# Reshaping a nanobody against SoxZ

On the sulfur oxidation protein SoxZ from Campylobacterota, this nanobody covers a patch of β-strands and an adjoining loop. The surface mixes aromatic rings, charged side chains and exposed backbone.

The target sequence: MAKMKIKAKEKGGVVKVKAMFTSLMADKEESIKKGIKPEYIKYIVAKVNDAVVFEVSTSGFMSENPLVKFKFNGKSGDEITFTTIDNNEKTETGSEKIK

The starting nanobody: DVQLVESGGGLVQAGGSLRLSCAASGFTVSSSQMYWGRQAPGKGREWVSGISRGDRGEAYASSVKGRFTISRDNAKNTLYLQMNNLKPEDTALYYCAKFVLDGGSPYDYWGQGTQVTVSS

A model of the two together, with the target as the first chain:
């Protein structure tokens, strides 16, 4: 399961976003001992008002703790929602109000 | 015909810098999601950095944050990876890739890679 730390701030109609995604997956040896598959994020998308404002693929590579930085035209008070898809096709969402 | 050709790798001392290039043909870099990955000998493939289409933004693995910068030159249809403060653990074969979503499933095109070797 990934944890999301999202900061989104508007200035003059432009929202700047920083988000960090922290995986809680066990390392390879720990995963074998526990009989679990390692998890990693392979796709990240961000939406505001159902419109995609950012997307990036990490497909085909293992990604740990990605830092995401982007900007888009928007306003404070709106909600930004991130969706991640992991290597087991499991999705996670996290939201933050734009300040 | 999608084609990706990486260049700019080489041998460099720790603390040094390199800029990798990925020349693209058969598609427009500025309208595509692209990323850099790397693979060190005997290790799994690692995502390094990605760039969204248009001017939306970029993402970095925590291991390269503050040291690497992804960018593109739309006039040259080329993706770049500026690598600063290189460390021996950055030694790897570096690939650029184009992300494609086909029928709801991810599908990527990959280059042949360019070798980066960082000596202590």

Numbering runs sequentially along each chain, without an antibody scheme. All structures and effects on binding here are computed predictions, not measurements.

At the start, the binder's CDR2 lies against target Phe54, Glu55 and the strand from Leu67 to Lys71. Its framework meets the loop around target Phe61, while CDR1 and CDR3 approach target Ser57.

## 1. What does Gly57→Tyr/Pro106→Ser do?

The pair is predicted to impair binding. Binder Gly57 in CDR2 grazes target Phe54, Lys69 and Phe70, and Pro106 in CDR3 grazes target Ser59. Tyrosine may crowd the strands, but the variant cannot be placed reliably.

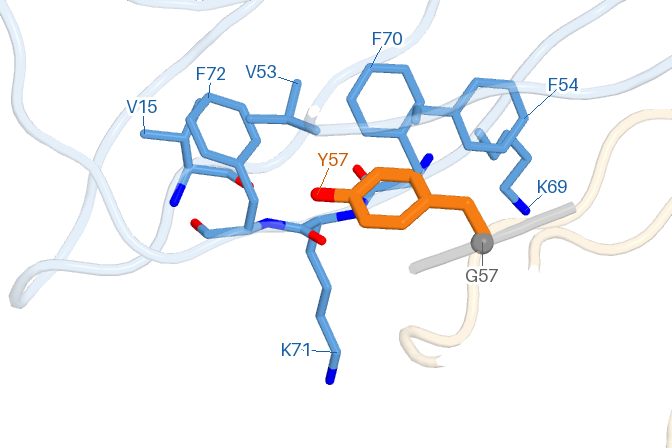
Gly57→Tyr overlaid on the earlier pose near target Phe54, Lys69 and Phe70, with old side chains gray, new orange and target residues blue. Here and below, any dashes link polar atoms that lie close in one sampled model; the text goes by what most predictions agree on, which may be fewer bonds.

## 2. How does Arg53→Lys/Arg56→Phe fare?

Predicted binding is reduced. Both CDR2 arginines form salt bridges with target Glu55. Lysine keeps its charge but phenylalanine has none, so weaker attraction is plausible, although the new arrangement is uncertain.

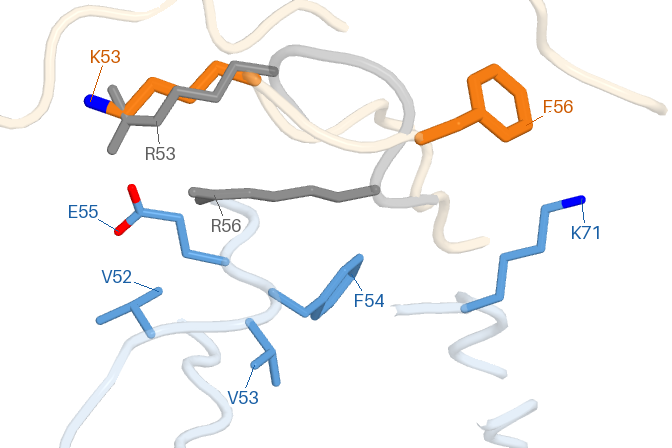
Arg53→Lys/Arg56→Phe near target Phe54, Glu55 and Lys71.

## 3. What follows from Gln33→Leu?

This substitution is predicted to improve binding and becomes the running best. In CDR1, glutamine touches target Glu55 and hydrogen-bonds to the backbone of target Val56 and Ser57. Leucine gives up those bonds, stays against Glu55 and reaches target Tyr43, which binder Leu101 now also touches. Nonpolar contact around that ring appears to outweigh the lost bonds.

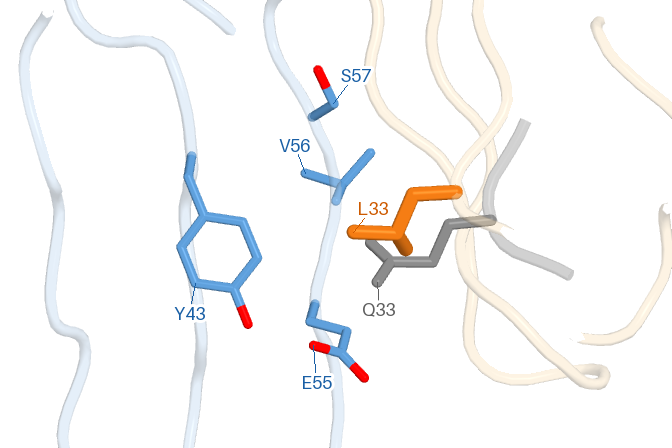
Gln33→Leu among target Tyr43, Glu55, Val56 and Ser57.

## 4. What about Leu33→Phe/Glu58→Leu?

The calculation disfavors it and leaves the pose unresolved. Phenylalanine may be too bulky beside target Tyr43 and Glu55. Binder Glu58 in CDR2 bonds to target Lys69 through backbone atoms, so its side chain's role is unclear.

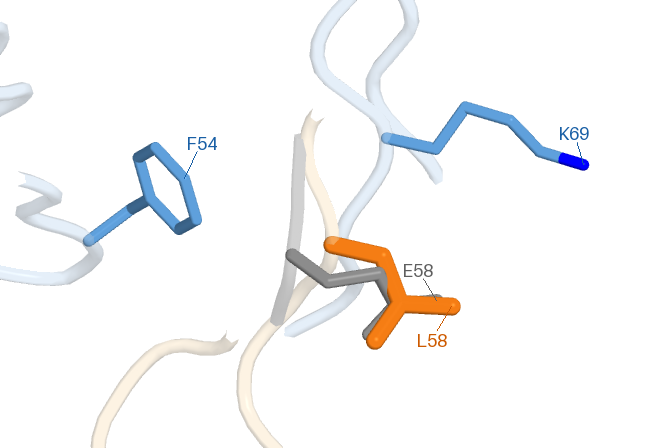
Glu58→Leu beside target Phe54 and Lys69.

## 5. Does Ser52→Arg/Leu101→Trp matter?

It is predicted to be severely damaging. The small Ser52 of CDR2 rests against target Phe54 and hydrogen-bonds to the backbone of target Glu55, while Leu101 of CDR3 meets target Tyr43. Either larger replacement could overfill its site, though no dependable structure confirms this.

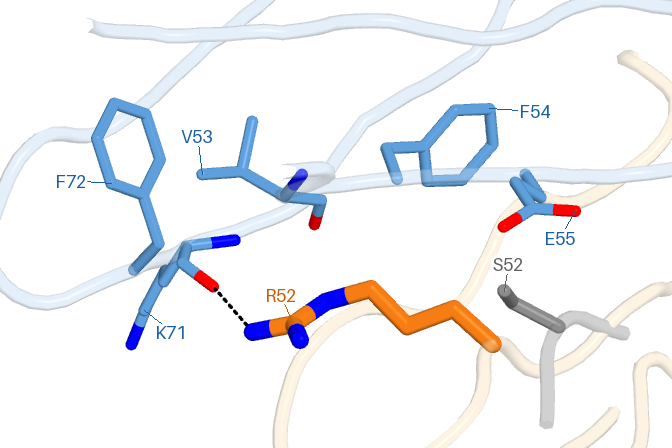
Ser52→Arg near target Phe54, Glu55 and Lys71.

## 6. Where does Leu33→Arg/Ser52→Lys lead?

Predicted binding is sharply reduced, with no settled pose. Both binder positions adjoin target Glu55, yet adding positive charges there does not pay off. Long, charged side chains may be hard to bury in these close quarters.

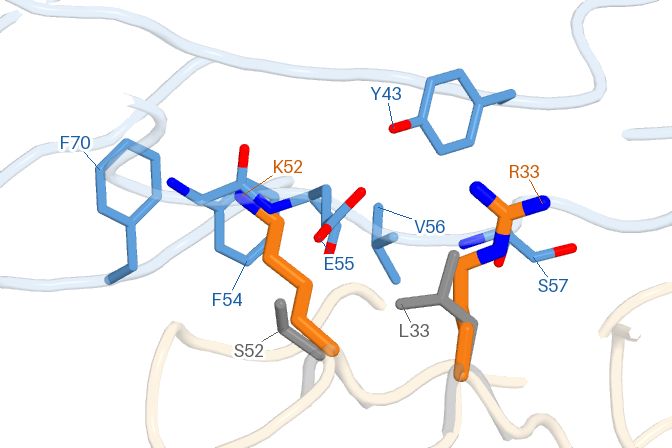
Leu33→Arg/Ser52→Lys overlaid on the earlier pose near target Tyr43, Phe54 and Glu55.

## 7. What happens with Arg56→Gly/Glu58→Lys?

The pair is expected to reduce affinity. In the running best, binder Arg56 leans on target Phe54 and hydrogen-bonds to the backbone of target Val52. Glycine does neither. Binder Lys58 retains the backbone bond to target Lys69, making glycine the likelier cause, though the charge reversal could contribute.

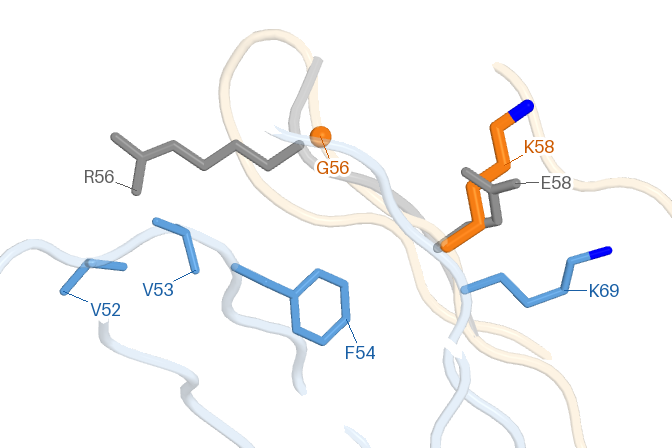
Arg56→Gly/Glu58→Lys near target Val52, Phe54 and Lys69.

## 8. What does Gly103→Leu change?

Predicted binding is essentially unchanged, and the substitution is not kept. Neither residue at this CDR3 position makes lasting contact with SoxZ. Binder Arg56 loses its bond to target Val52 without apparent cost.

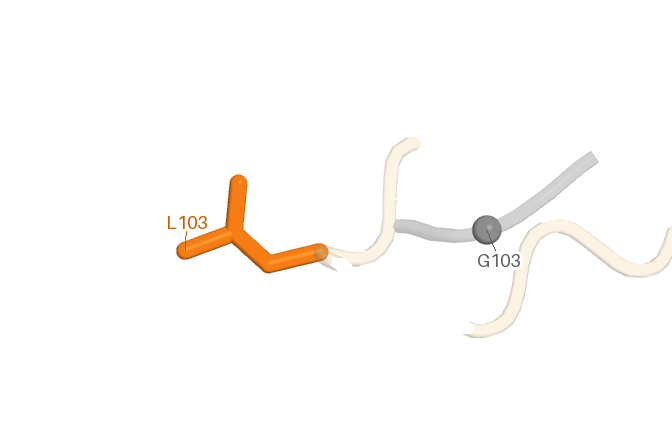
Gly103→Leu, with the earlier binder overlaid on the new pose and no target residue close enough to draw.

## 9. How does Gly57→Ala/Ser105→His compare?

It is strongly disfavored by the calculation, and the geometry is unreliable. Binder Ser105 in CDR3 has no stable partner, whereas Gly57 skims target Phe54, Lys69 and Phe70. Even a methyl group may be too much there, or the backbone may need glycine's flexibility, but histidine's effect is not separated out.

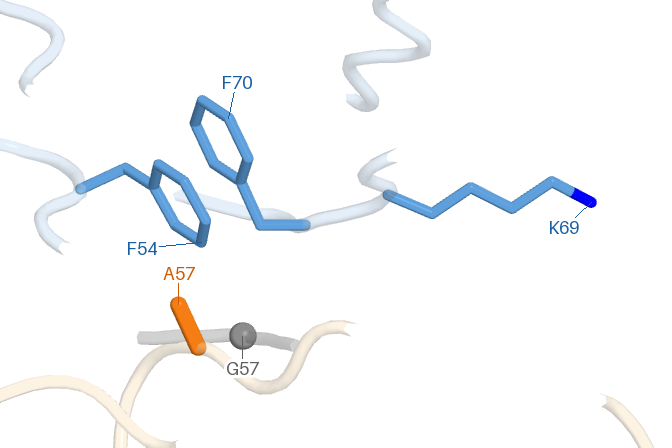
Gly57→Ala beside target Phe54, Lys69 and Phe70.

## 10. And Ser52→Asn/Ser105→Thr?

These substitutions are predicted to impair binding greatly. Asparagine is polar like serine, but may not fit serine's space beside target Phe54 and Glu55. Binder position 105 has no regular contact to lose, so suspicion falls on 52, without a trustworthy pose to check.

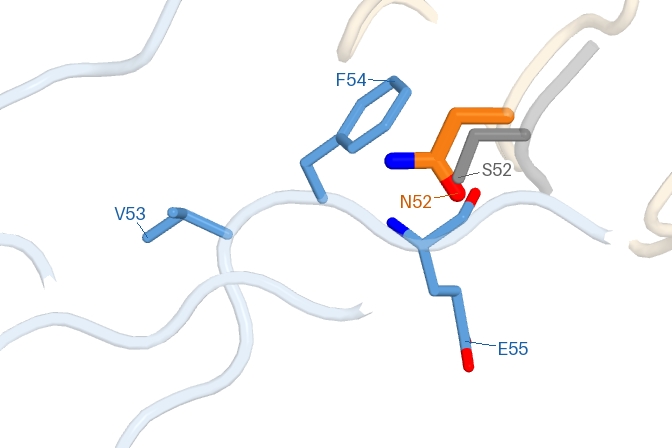
Ser52→Asn beside target Val53, Phe54 and Glu55.

## 11. What comes of Tyr35→Met/Ala59→Lys?

Affinity is expected to fall steeply. Binder Tyr35 in CDR1 lies against target Ser59 and Phe61, and Ala59 in CDR2 against target Val56 and Val68. The variant's placement is uncertain, but losing the ring or pushing a charge toward valines could each hurt.

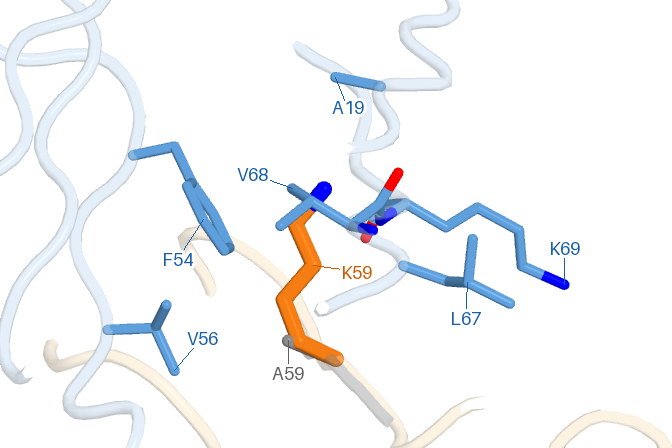
Ala59→Lys overlaid on the earlier pose near target Phe54, Val56 and Val68.

## 12. What is the effect of Ser52→Phe/Gly57→Arg?

The pair is predicted to be highly damaging. Two tiny CDR2 residues beside target Phe54 become large ones. No credible pose emerges, and the added bulk may hold the loop away from the target strands.

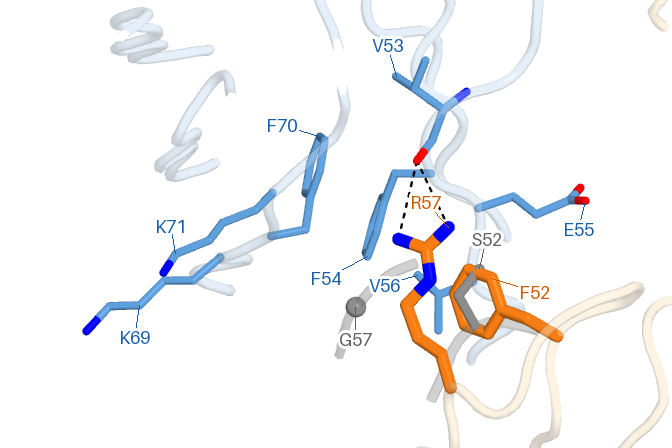
Ser52→Phe/Gly57→Arg near target Phe54, Glu55 and Phe70.

## 13. How about Leu33→Tyr/Gly103→Tyr?

Predicted binding is greatly reduced, and the complex is poorly defined. Binder position 103 tolerates leucine, although tyrosine could behave differently. As in round 4, a ring at binder position 33 may fit badly beside target Tyr43 and Glu55.

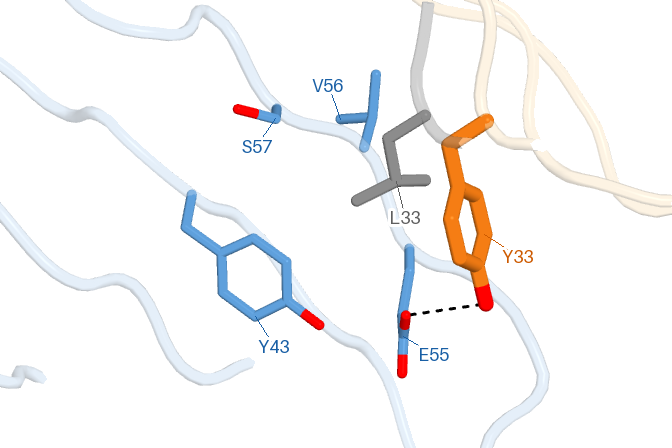
Leu33→Tyr among target Tyr43, Glu55, Val56 and Ser57.

## 14. What does Glu58→Asp/Ala59→Ile bring?

The calculation disfavors it. Binder Asp58 lacks the backbone bond to target Lys69, while Ile59 keeps target Val56 but trades Val68 for Phe54. Framework Trp47 still touches target Met62 but loses their backbone bond, along with its contact with target Pro66. The larger isoleucine may be shifting the interface.

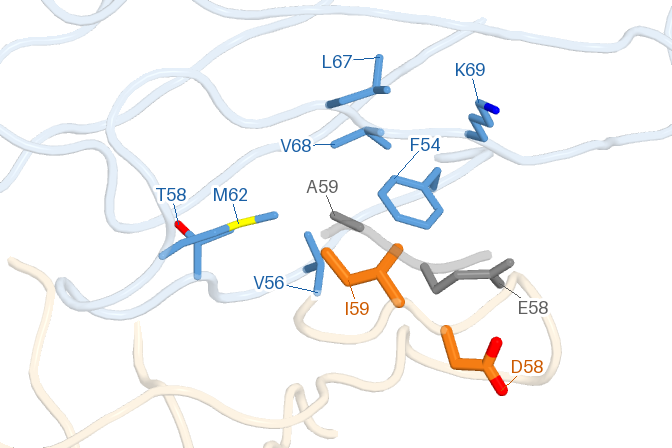
Glu58→Asp/Ala59→Ile near target Phe54, Val56, Val68 and Lys69.

## 15. How does Arg56→Val/Pro106→Tyr fare?

It is expected to enhance affinity, and both substitutions join Leu33 in the running best. Binder Val56 gives up arginine's bond to target Val52 but nestles against target Phe54 and Phe70, forming a backbone bond with target Lys71. In CDR3, Tyr106 reaches target Lys42 and Glu89, where proline has no lasting contact. Either gain could offset binder Trp47's lost backbone bond to target Met62.

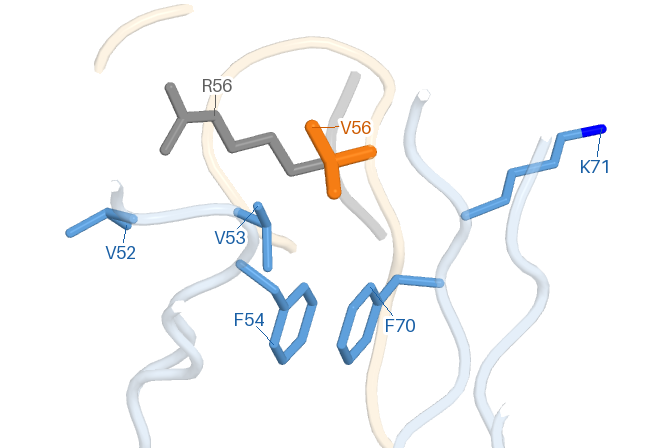
Arg56→Val near target Phe54, Phe70 and Lys71.

## 16. Does Ile51→Thr make a difference?

It is predicted to be tolerated, with no real gain, and is not carried forward. This CDR2 isoleucine only brushes target Val56, and threonine brushes target Glu55 too. A new backbone bond between binder Arg45 and target Met62 brings no evident benefit.

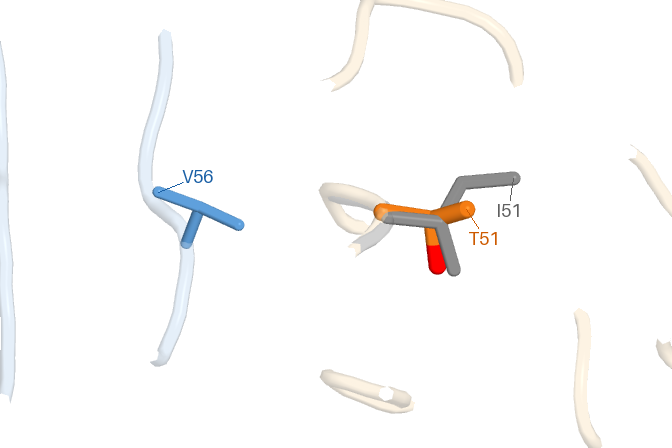
Ile51→Thr beside target Val56.

## 17. What happens with Glu58→Asp/Ser105→Arg?

Predicted binding is improved, and both substitutions are kept. Binder Asp58 preserves the backbone bond to target Lys69, and Arg105, like serine, finds no steady partner, so the contacts do not explain the gain. The result does suggest that isoleucine is the problem in round 14.

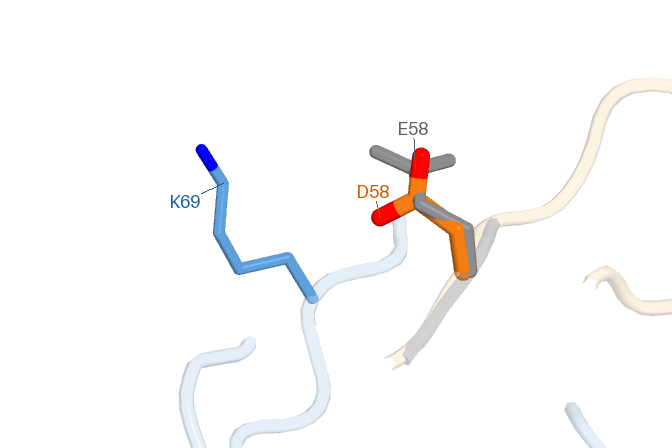
Glu58→Asp beside target Lys69.

## 18. What about Leu33→Val/Val56→Leu?

The pair is predicted to impair binding. Binder Val33 leaves target Tyr43 and lies along target Glu55, Val56 and Ser57. Binder Leu56 keeps target Phe54 but loses Phe70 and the backbone bond to Lys71. Either change could be responsible.

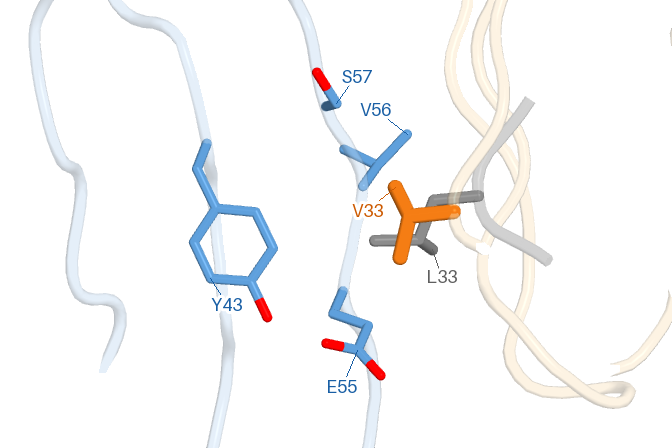
Leu33→Val among target Tyr43, Glu55, Val56 and Ser57.

## 19. Where does Val29→Ser/Leu33→Ile lead?

It is favored by the calculation and becomes the running best. Binder Ile33 also trades target Tyr43 for target Val56 and Ser57, keeping Glu55, which hints that round 18 suffers from binder Leu56 instead. Binder Tyr35 gains target Ser57, while binder Ser52 and Asp108 lose hydrogen bonds to target Glu55 and Ser59, respectively. Isoleucine may fit the strand more snugly, though Ser29 in CDR1 could help indirectly, despite making no more contact than valine.

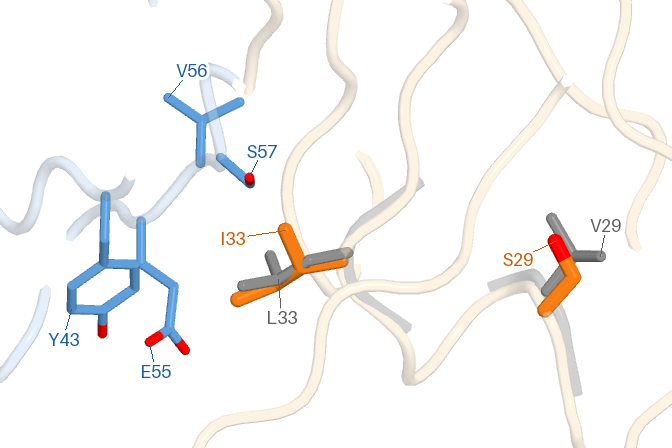
Val29→Ser/Leu33→Ile with target Tyr43, Glu55, Val56 and Ser57.

## What SoxZ wants from a binder

The best design carries Val29→Ser/Gln33→Ile/Arg56→Val/Glu58→Asp/Ser105→Arg/Pro106→Tyr. Its predicted binding is far better than the starting design's, and its interface is modelled with confidence.

Its sequence: DVQLVESGGGLVQAGGSLRLSCAASGFTSSSSIMYWGRQAPGKGREWVSGISRGDVGDAYASSVKGRFTISRDNAKNTLYLQMNNLKPEDTALYYCAKFVLDGGRYYDYWGQGTQVTVSS

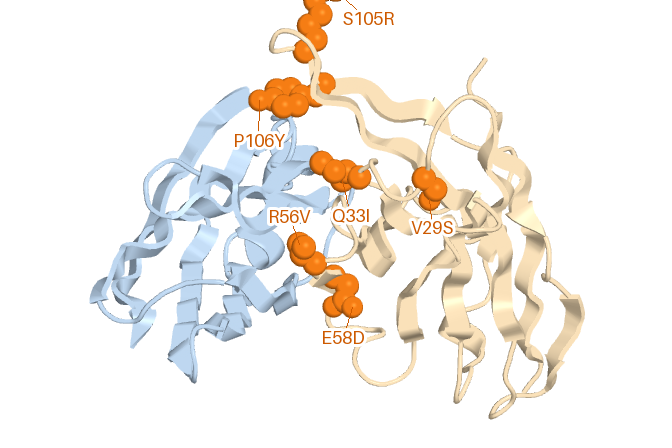
The final complex, with the target pale blue, the binder pale orange and changed side chains as orange spheres.

The predictions favor moderately sized aliphatic side chains against the strands: isoleucine or leucine at binder position 33, and valine at 56 beside target Phe54 and Phe70. That valine is favored together with binder Tyr106, which extends the interface to target Lys42, Ile85 and Glu89.

The favored design also retains a core of original contacts. Binder Arg53 pairs with target Glu55, and binder positions 58 and 60 form backbone bonds with target Lys69 and Leu67. Binder Tyr35, Arg45, Trp47 and Trp110 hold the target loop, and binder Phe99 covers target Tyr43.

Finally, the predictions favor keeping binder Ser52, Gly57 and Ala59 small, and avoiding rings or positive charge at 33 and glycine, leucine or phenylalanine at 56. These cautions are inferences, since each rests on paired substitutions.